Side-chain changes in a minibinder for a Bacteroidota inclusion body protein

Target, an inclusion body protein from Bacteroidota (possibly one domain of it): MANRPITIVGSNTSTGALTLSDHGKTNVDPGDTVTWLIGQNSGVQSVTSVTDYPNSTDVFNPDPAKMGSGNSANWQGAVNPNIVKGSEETYYIQWTAENGGGSFTYDPKIQVNP

Starting design, a 79-residue minibinder: SLEEYRKQAIAVAEKLKKSKRFVTRRAAGELLKKVRKAKTYNELHAVIAGIIMVAYEDDDDEAFDKALEIYEAVELEMQ

The predicted pose of the binder on its target:
């Protein structure tokens, strides 16, 4: 079981996209811990949700949750320990921009190793 | 030091200046101007974040990974 840090290094308020340190797709093993870090100067005020689709495979268990009380708090969850090896799953990051720049959703992926 | 990290960031932006894509070369040129003018670790950190974004859009994994390494090192100095 490893911790897979993903840093949000930048954002684009024209498209809603985030630039992530994992290139937008993290390779994981079942049961890995995933930690989302809000980079300084990213343009992101807060992450408000990290979740899988309601109708999709349960990618995370436990589901990602905020690691503290501040707007800039990191988020952490775990890859479902029973997830199918080799699967590729899209998840959501919902975020707000600094200086009242709006709210957005970005859809990165995880790739479960074979 | 600030100057050591500046030199490293310049090297990555200069690599992107050699891209076959005009948009990347233009963005890298603007980032080079900013990296040379950065006066603090925080200012340099912001410019390096821009370099990472340009490297990502150019699909240059080597530049992306090098810029990310510098980004993380500079962030420690900001604390």
């Amino acid at each position: 079981m490893a911790n897979r840090p993903i840093t949000i290094v930048g954002s684009n308020t024209s498209t809603g996209a985030l630039t992530l340190s994992d290139h937008g797709k993290t390779n994981v093993d079942p049961g890995d811990t995933v930690t989302w870090l809000i980079g300084q100067n990213s343009g992101v005020q807060s992450v408000t949700s990290v979740t899988d689709y309601p109708n999709s495979t349960d990618v995370f268990n436990p589901d990602p949750a905020k690691m503290g009380s501040g707007n800039s708090a990191n988020w952490q969850g775990a890859v479902n320990p029973n997830i199918v090896k080799g699967s590729e799953e899209t998840y959501y990051i919902q975020w707000t921009a600094e200086n009242g720049g709006g709210s957005f959703t970005y859809d990165p992926k995880i790739q479960v190793n074979p | 030091s600030l100057e050591e990290y500046r030199k490293q960031a310049i090297a990555v932006a200069e690599k992107l200046k050699k891209s076959k894509r005009f948009v990347t070369r233009r963005a890298a040129g603007e980032l080079l101007k900013k990296v040379r003018k950065a006066k603090t670790y925080n200012e340099l950190h912001a410019v390096i974040a821009g370099i990472i974004m340009v490297a990502y859009e150019d699909d240059d994994d080597e530049a992306f990974d090098k810029a990310l390494e510098i980004y993380e090192a500079v962030e420690l100095e900001m604390q």

The site comprised target strand residues T7 to S11 and L18 to L20, with loop residues S21, H23 and G39 to N41. The binder faced it with helix 3, which included positions 42 to 56, and helix 4, which included positions 61 to 78. All structures were modelled, and every effect on binding came from a computed assessment of the interface rather than an experiment. Each round made one change to the working design, the best one so far.

Round 1 changed M to F at position 53, where the methionine lay against target G10, S11 and T19. This was predicted to destabilize the complex severely. No reliable bound arrangement emerged, perhaps because a rigid ring could not follow the strand surface as a flexible chain could. M53 stayed.

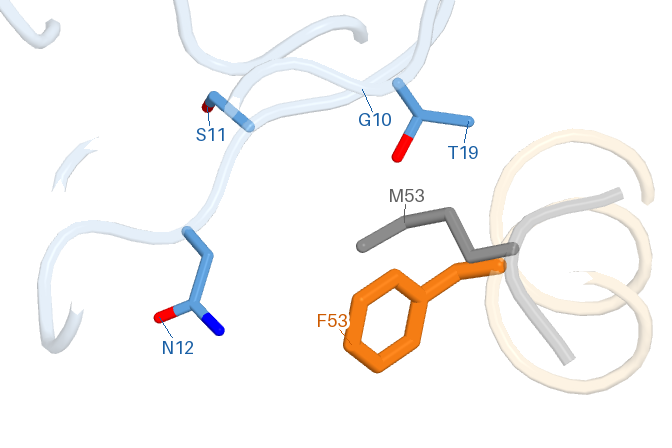
M to F at binder position 53 near target G10, S11 and T19, with the old side chain gray, the new one orange and target residues blue. Only one of the repeated predictions is pictured each time, with dashes for its possible hydrogen bonds; only those that persist from model to model count as bonds in the text.

Round 2 tried Y to E at position 56, whose tyrosine touched target T19 and H23. Predicted affinity increased greatly, and E56 entered the working design. The glutamate lay against T19 and hydrogen-bonded to it, while binder I52 gained contact with target V9 and binder F64 with T19. These wider gains suggested that removing the bulky ring let both helices settle better, so the hydrogen bond was not necessarily the cause.

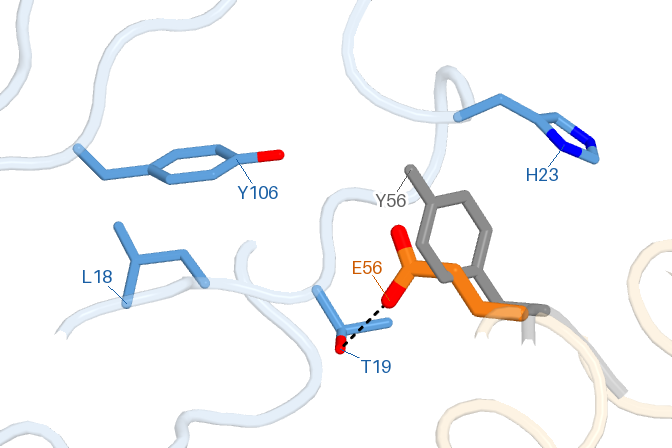
Y to E at binder position 56, with target L18, T19 and H23.

In round 3 the change was D to Y at position 65, replacing an aspartate hydrogen-bonded to target H23. The modelled interaction got weaker, and D65 was kept. Tyrosine touched H23 without that bond. Binder E56 traded its packing against T19 for H23, and binder D61 and F64 lost contact with H23 and T19, respectively. The aspartate's bond may have held this region in register.

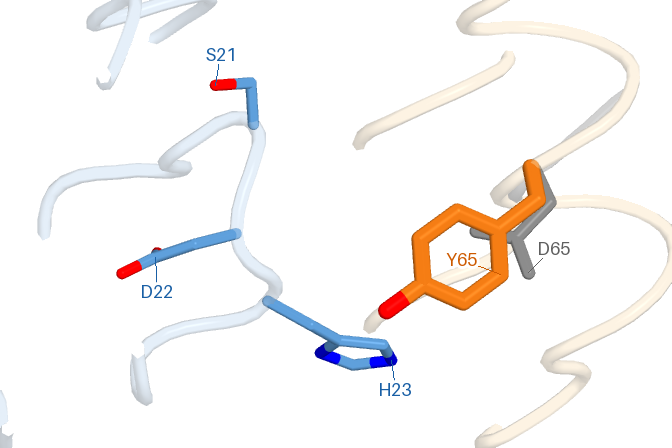
D to Y at binder position 65, with target S21, D22 and H23.

Round 4 introduced M to H at position 78, near the end of helix 4, where methionine rested on target Q40. The change was predicted to weaken binding and was dropped. Histidine only grazed Q40, probably because its shorter, more polar side chain covered the glutamine less well.

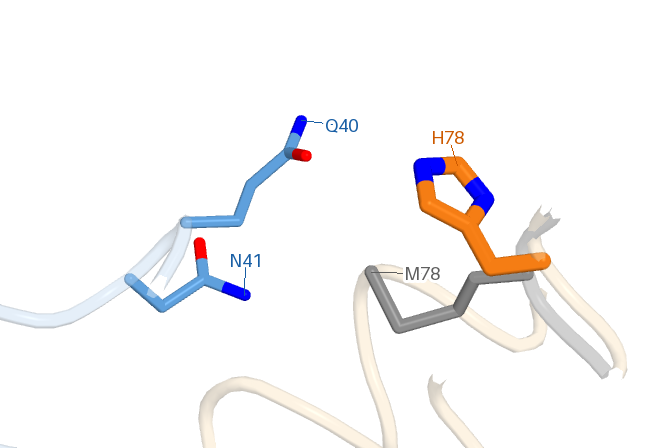
M to H at binder position 78, beside target Q40 and N41.

Round 5 made D to A at position 65, again replacing the hydrogen-bond partner of target H23. Predicted affinity decreased, so the aspartate remained. Alanine made no lasting target contact, and binder D61 and F64 lost the same contacts as with tyrosine. That a large and a small replacement had this in common pointed to the missing hydrogen bond more than to size.

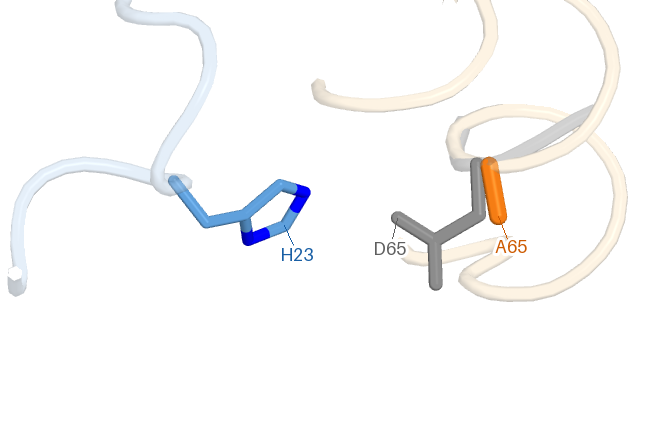
D to A at binder position 65, opposite target H23.

Round 6 tested L to W at position 68, where leucine sat against target S21. It was predicted to be highly damaging, and L68 stayed. Tryptophan reached target T7 and V9 as well as S21, but binder F64 lost T19. The large ring may have propped helix 4 out of position, costing more than its extra contacts returned.

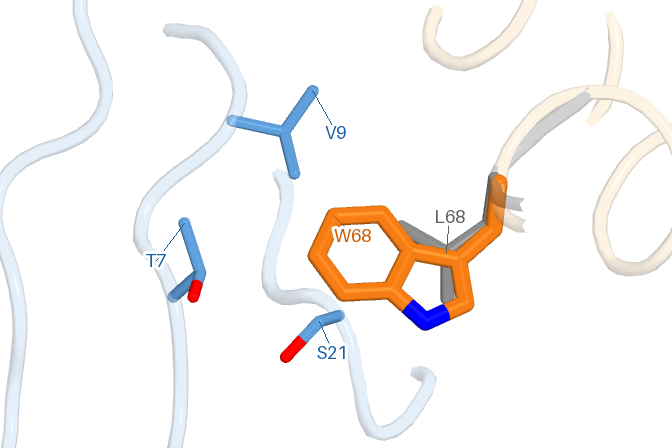
L to W at binder position 68, with target T7, V9 and S21.

For round 7 the change was M to R at position 78, the residue lying on target Q40. The modelled interaction got much weaker, and the change was discarded. The binder could not be placed with confidence, leaving no contacts to interpret. Together with the histidine result, this suggested a preference for a nonpolar chain here.

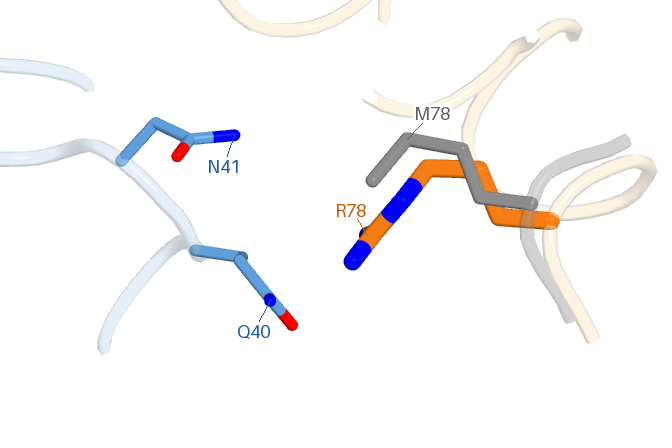
M to R at binder position 78, near target Q40 and N41.

Round 8 changed E to S at position 56, where glutamate both touched and hydrogen-bonded to target T19. The change was predicted to be tolerated but offered no clear gain, so E56 stayed. Serine hardly reached T19, while binder F64 picked up target S21. The glutamate's bond thus appeared dispensable, and the gain in round 2 had probably come mostly from removing tyrosine.

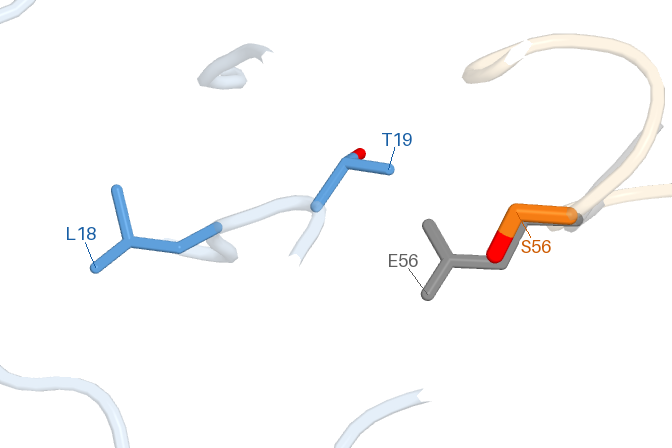
E to S at binder position 56, with target L18 and T19.

Round 9 tried A to R at position 49, in helix 3, where alanine made only glancing contact with target V9. This was predicted to weaken binding sharply and was not adopted. No dependable model of the complex resulted. A long, charged side chain was probably hard to accommodate so close to a nonpolar strand residue.

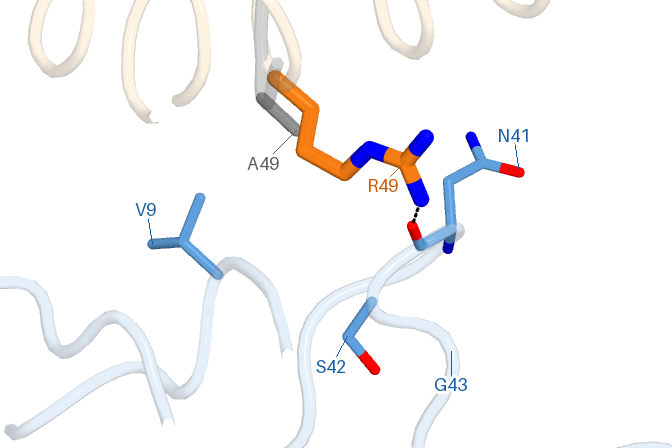
A to R at binder position 49, near target V9, N41 and S42.

In round 10, I to F at position 52 replaced an isoleucine resting against target V9. Predicted affinity fell steeply, and I52 was retained. The bound position was again uncertain. Both residues are hydrophobic, so the ring's size or shape was the likelier problem.

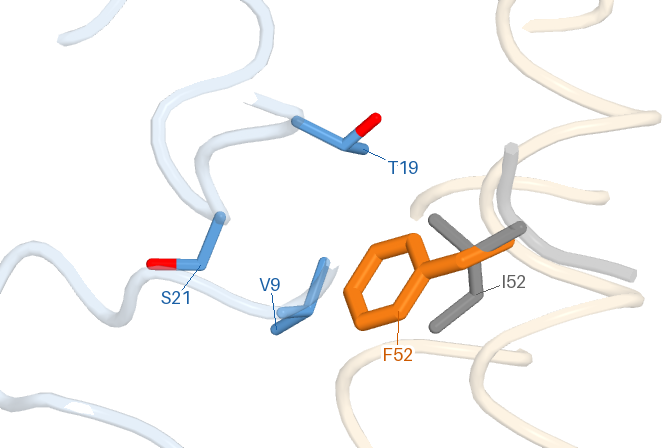
I to F at binder position 52, with target V9, T19 and S21.

Round 11 made E to F at position 72, a helix 4 glutamate with no persistent target contact. The change was predicted to stabilize the complex, and F72 joined the working design. The ring lay against target T7 and S21. It seemed to extend the interface over available surface, including a threonine that offers a methyl group, without displacing existing contacts.

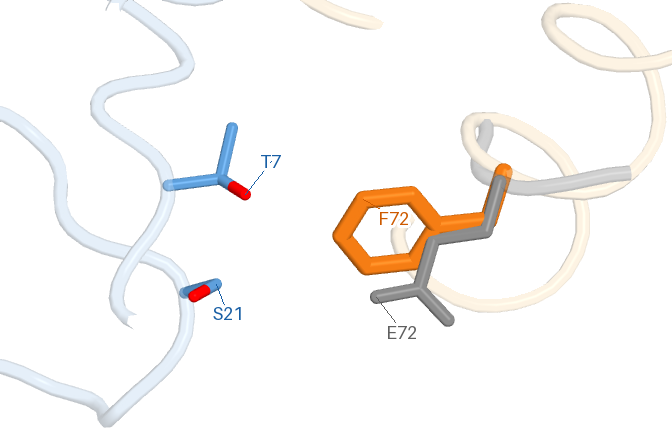
E to F at binder position 72, with target T7 and S21.

Round 12 tested A to V at position 49, where alanine now brushed target V9 and N41. The modelled interaction got stronger, and V49 was carried forward. Valine made firm contact with V9, and binder Y71 gained target T7, although binder N42 lost its hydrogen bond to Q40 and binder F72 lost S21. The added methyl groups probably filled a small gap that could not take arginine.

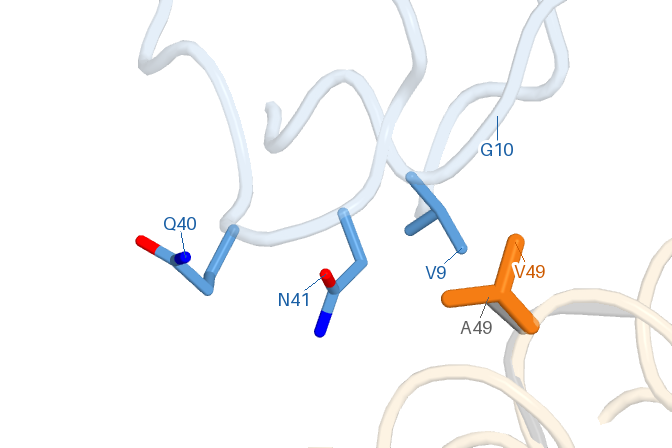
A to V at binder position 49, among target V9, G10, Q40 and N41.

Round 13 introduced G to N at position 50, a helix 3 glycine with no regular target contact. Predicted affinity was essentially unchanged, and G50 stayed. Asparagine found no lasting partner either, consistent with a position outside the contact surface.

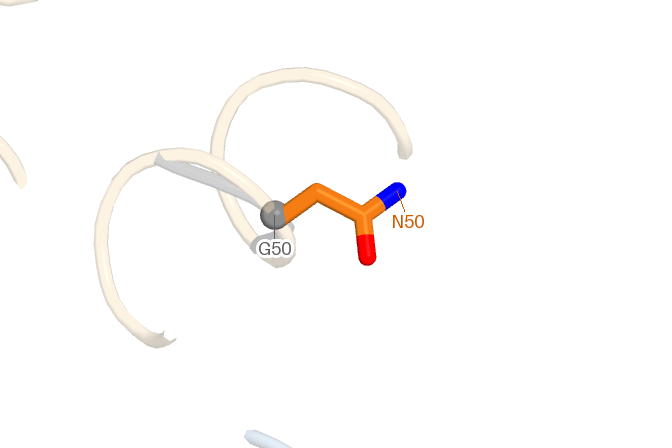
G to N at binder position 50, with no target residue close enough to be drawn.

Round 14 changed V to S at position 49, where valine met target V9. This was predicted to destabilize the complex, so V49 remained. Serine hydrogen-bonded to the V9 backbone. Binder Y71 bonded to the target Q40 backbone but lost T7, and binder F72 regained S21. The new hydrogen bonds apparently did not repay the loss of close nonpolar packing.

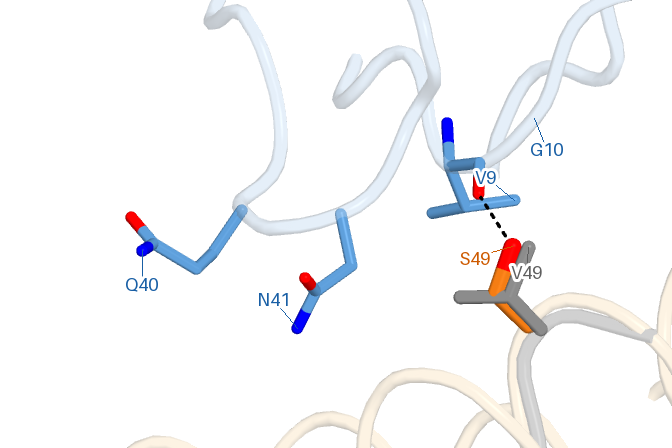
V to S at binder position 49, with target V9, G10, Q40 and N41.

In round 15 the change was A to K at position 46, whose alanine touched target N41. It was predicted to be tolerated, with no clear benefit, and A46 was kept. Lysine preserved the N41 contact, perhaps through the base of its side chain, with the charged tip left in solvent.

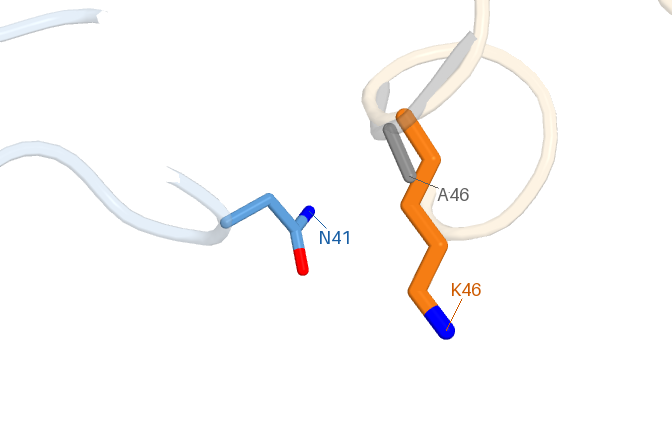
A to K at binder position 46, beside target N41.

Round 16 tried M to H at position 53, where the methionine by then leaned on target T19. The change was predicted to be very damaging and was set aside. Histidine held no stable target contact, and binder V49 lost target V9. As with phenylalanine, a rigid ring seemed a poor substitute for the pliable methionine.

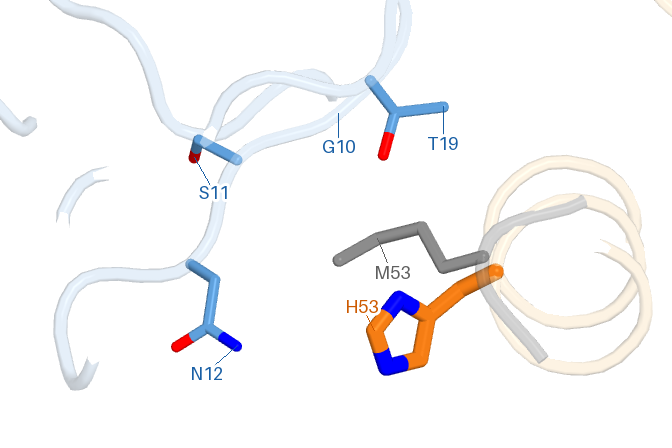
M to H at binder position 53, near target G10, S11 and T19.

Round 17 made V to Q at position 49, replacing the valine against target V9. Predicted affinity decreased markedly, and the valine stayed. Glutamine only skimmed target V9, G10, Q40 and N41. Binder N42 lost its hydrogen bond to N41, while binder I52 and Y71 lost V9 and T7, respectively. The longer polar chain may have wedged the surfaces apart.

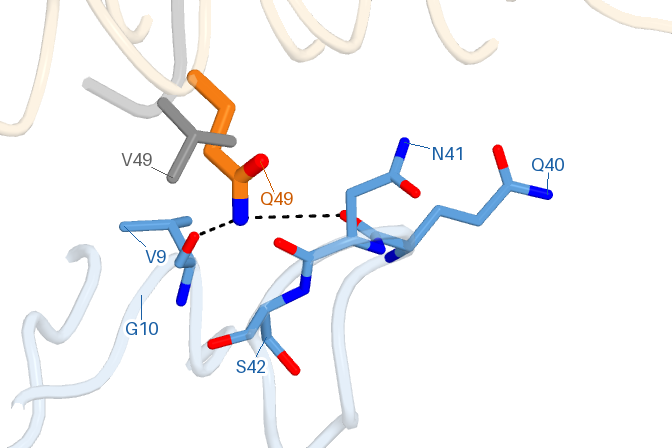
V to Q at binder position 49, with target V9, G10, Q40 and N41.

Round 18 tested A to R at position 46, next to target N41. The modelled interaction was about as strong as before, so the working design kept alanine. Arginine maintained the N41 contact, as lysine had, suggesting room for long chains here but little to gain from them.

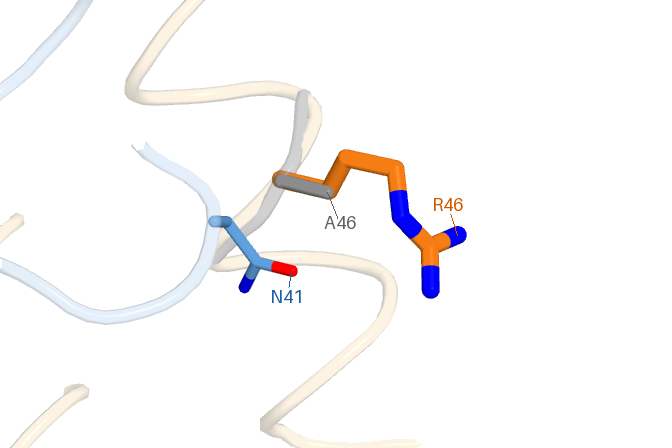
A to R at binder position 46, beside target N41.

Round 19 changed V to L at position 49, the contact with target V9. This was predicted to weaken binding greatly, and V49 was retained. No trustworthy bound arrangement was found. Leucine is nonpolar and just one carbon larger, so the space seemed tightly limited in size and shape, consistent with the arginine and glutamine results.

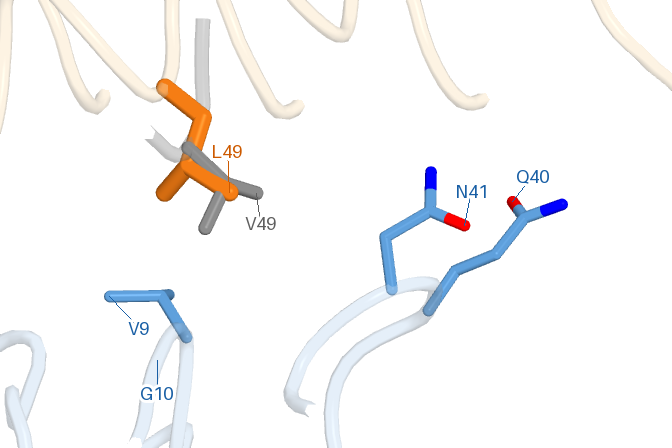
V to L at binder position 49, near target V9, G10, Q40 and N41.

The best design combined Y to E at position 56, E to F at position 72 and A to V at position 49. Its interface was modelled with confidence, and its predicted binding was much stronger than the starting design's.

Final design: SLEEYRKQAIAVAEKLKKSKRFVTRRAAGELLKKVRKAKTYNELHAVIVGIIMVAEEDDDDEAFDKALEIYFAVELEMQ

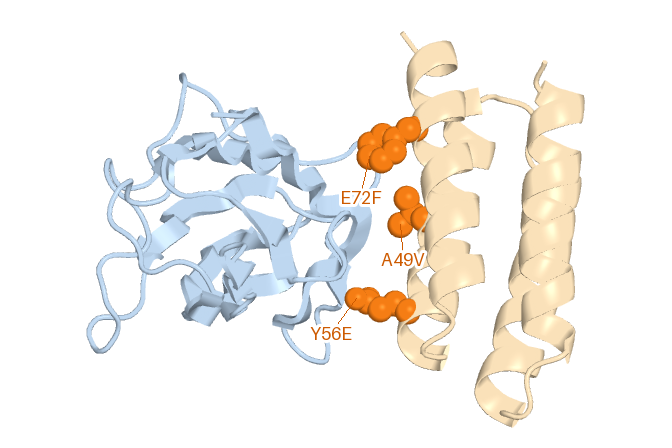
The whole final complex, with the target pale blue, the binder pale orange and side chains that differ from the start as orange spheres.

For this target, the predictions favored closely fitted, mostly nonpolar side chains over the strands. Binder V49, I52 and Y71 covered target V9, binder Y71 and F72 covered T7, and binder M53 and F64 lay against T19. Position 49 called for a compact hydrophobe, with valine ahead of alanine and serine, and far ahead of leucine, glutamine and arginine. Aliphatic chains were preferred to the rings tried at 52, 53 and 68, whereas an aromatic ring helped at the previously unengaged position 72. Position 56 suited glutamate or serine, with tyrosine best avoided.

At the loops, the predictions favored an aspartate at binder position 65 to hydrogen-bond with target H23, leucine at 68 against S21, and methionine at 78 against Q40 in preference to histidine or arginine. Binder N42 and H45 hydrogen-bonded to target N41, but like D61, F64 and Y71 they were never varied, so their requirements remained untested. Positions 46 and 50 accepted the replacements tried. Overall, the models favored filling small gaps and covering free surface, and disfavored forcing rings or longer chains into places that already fitted.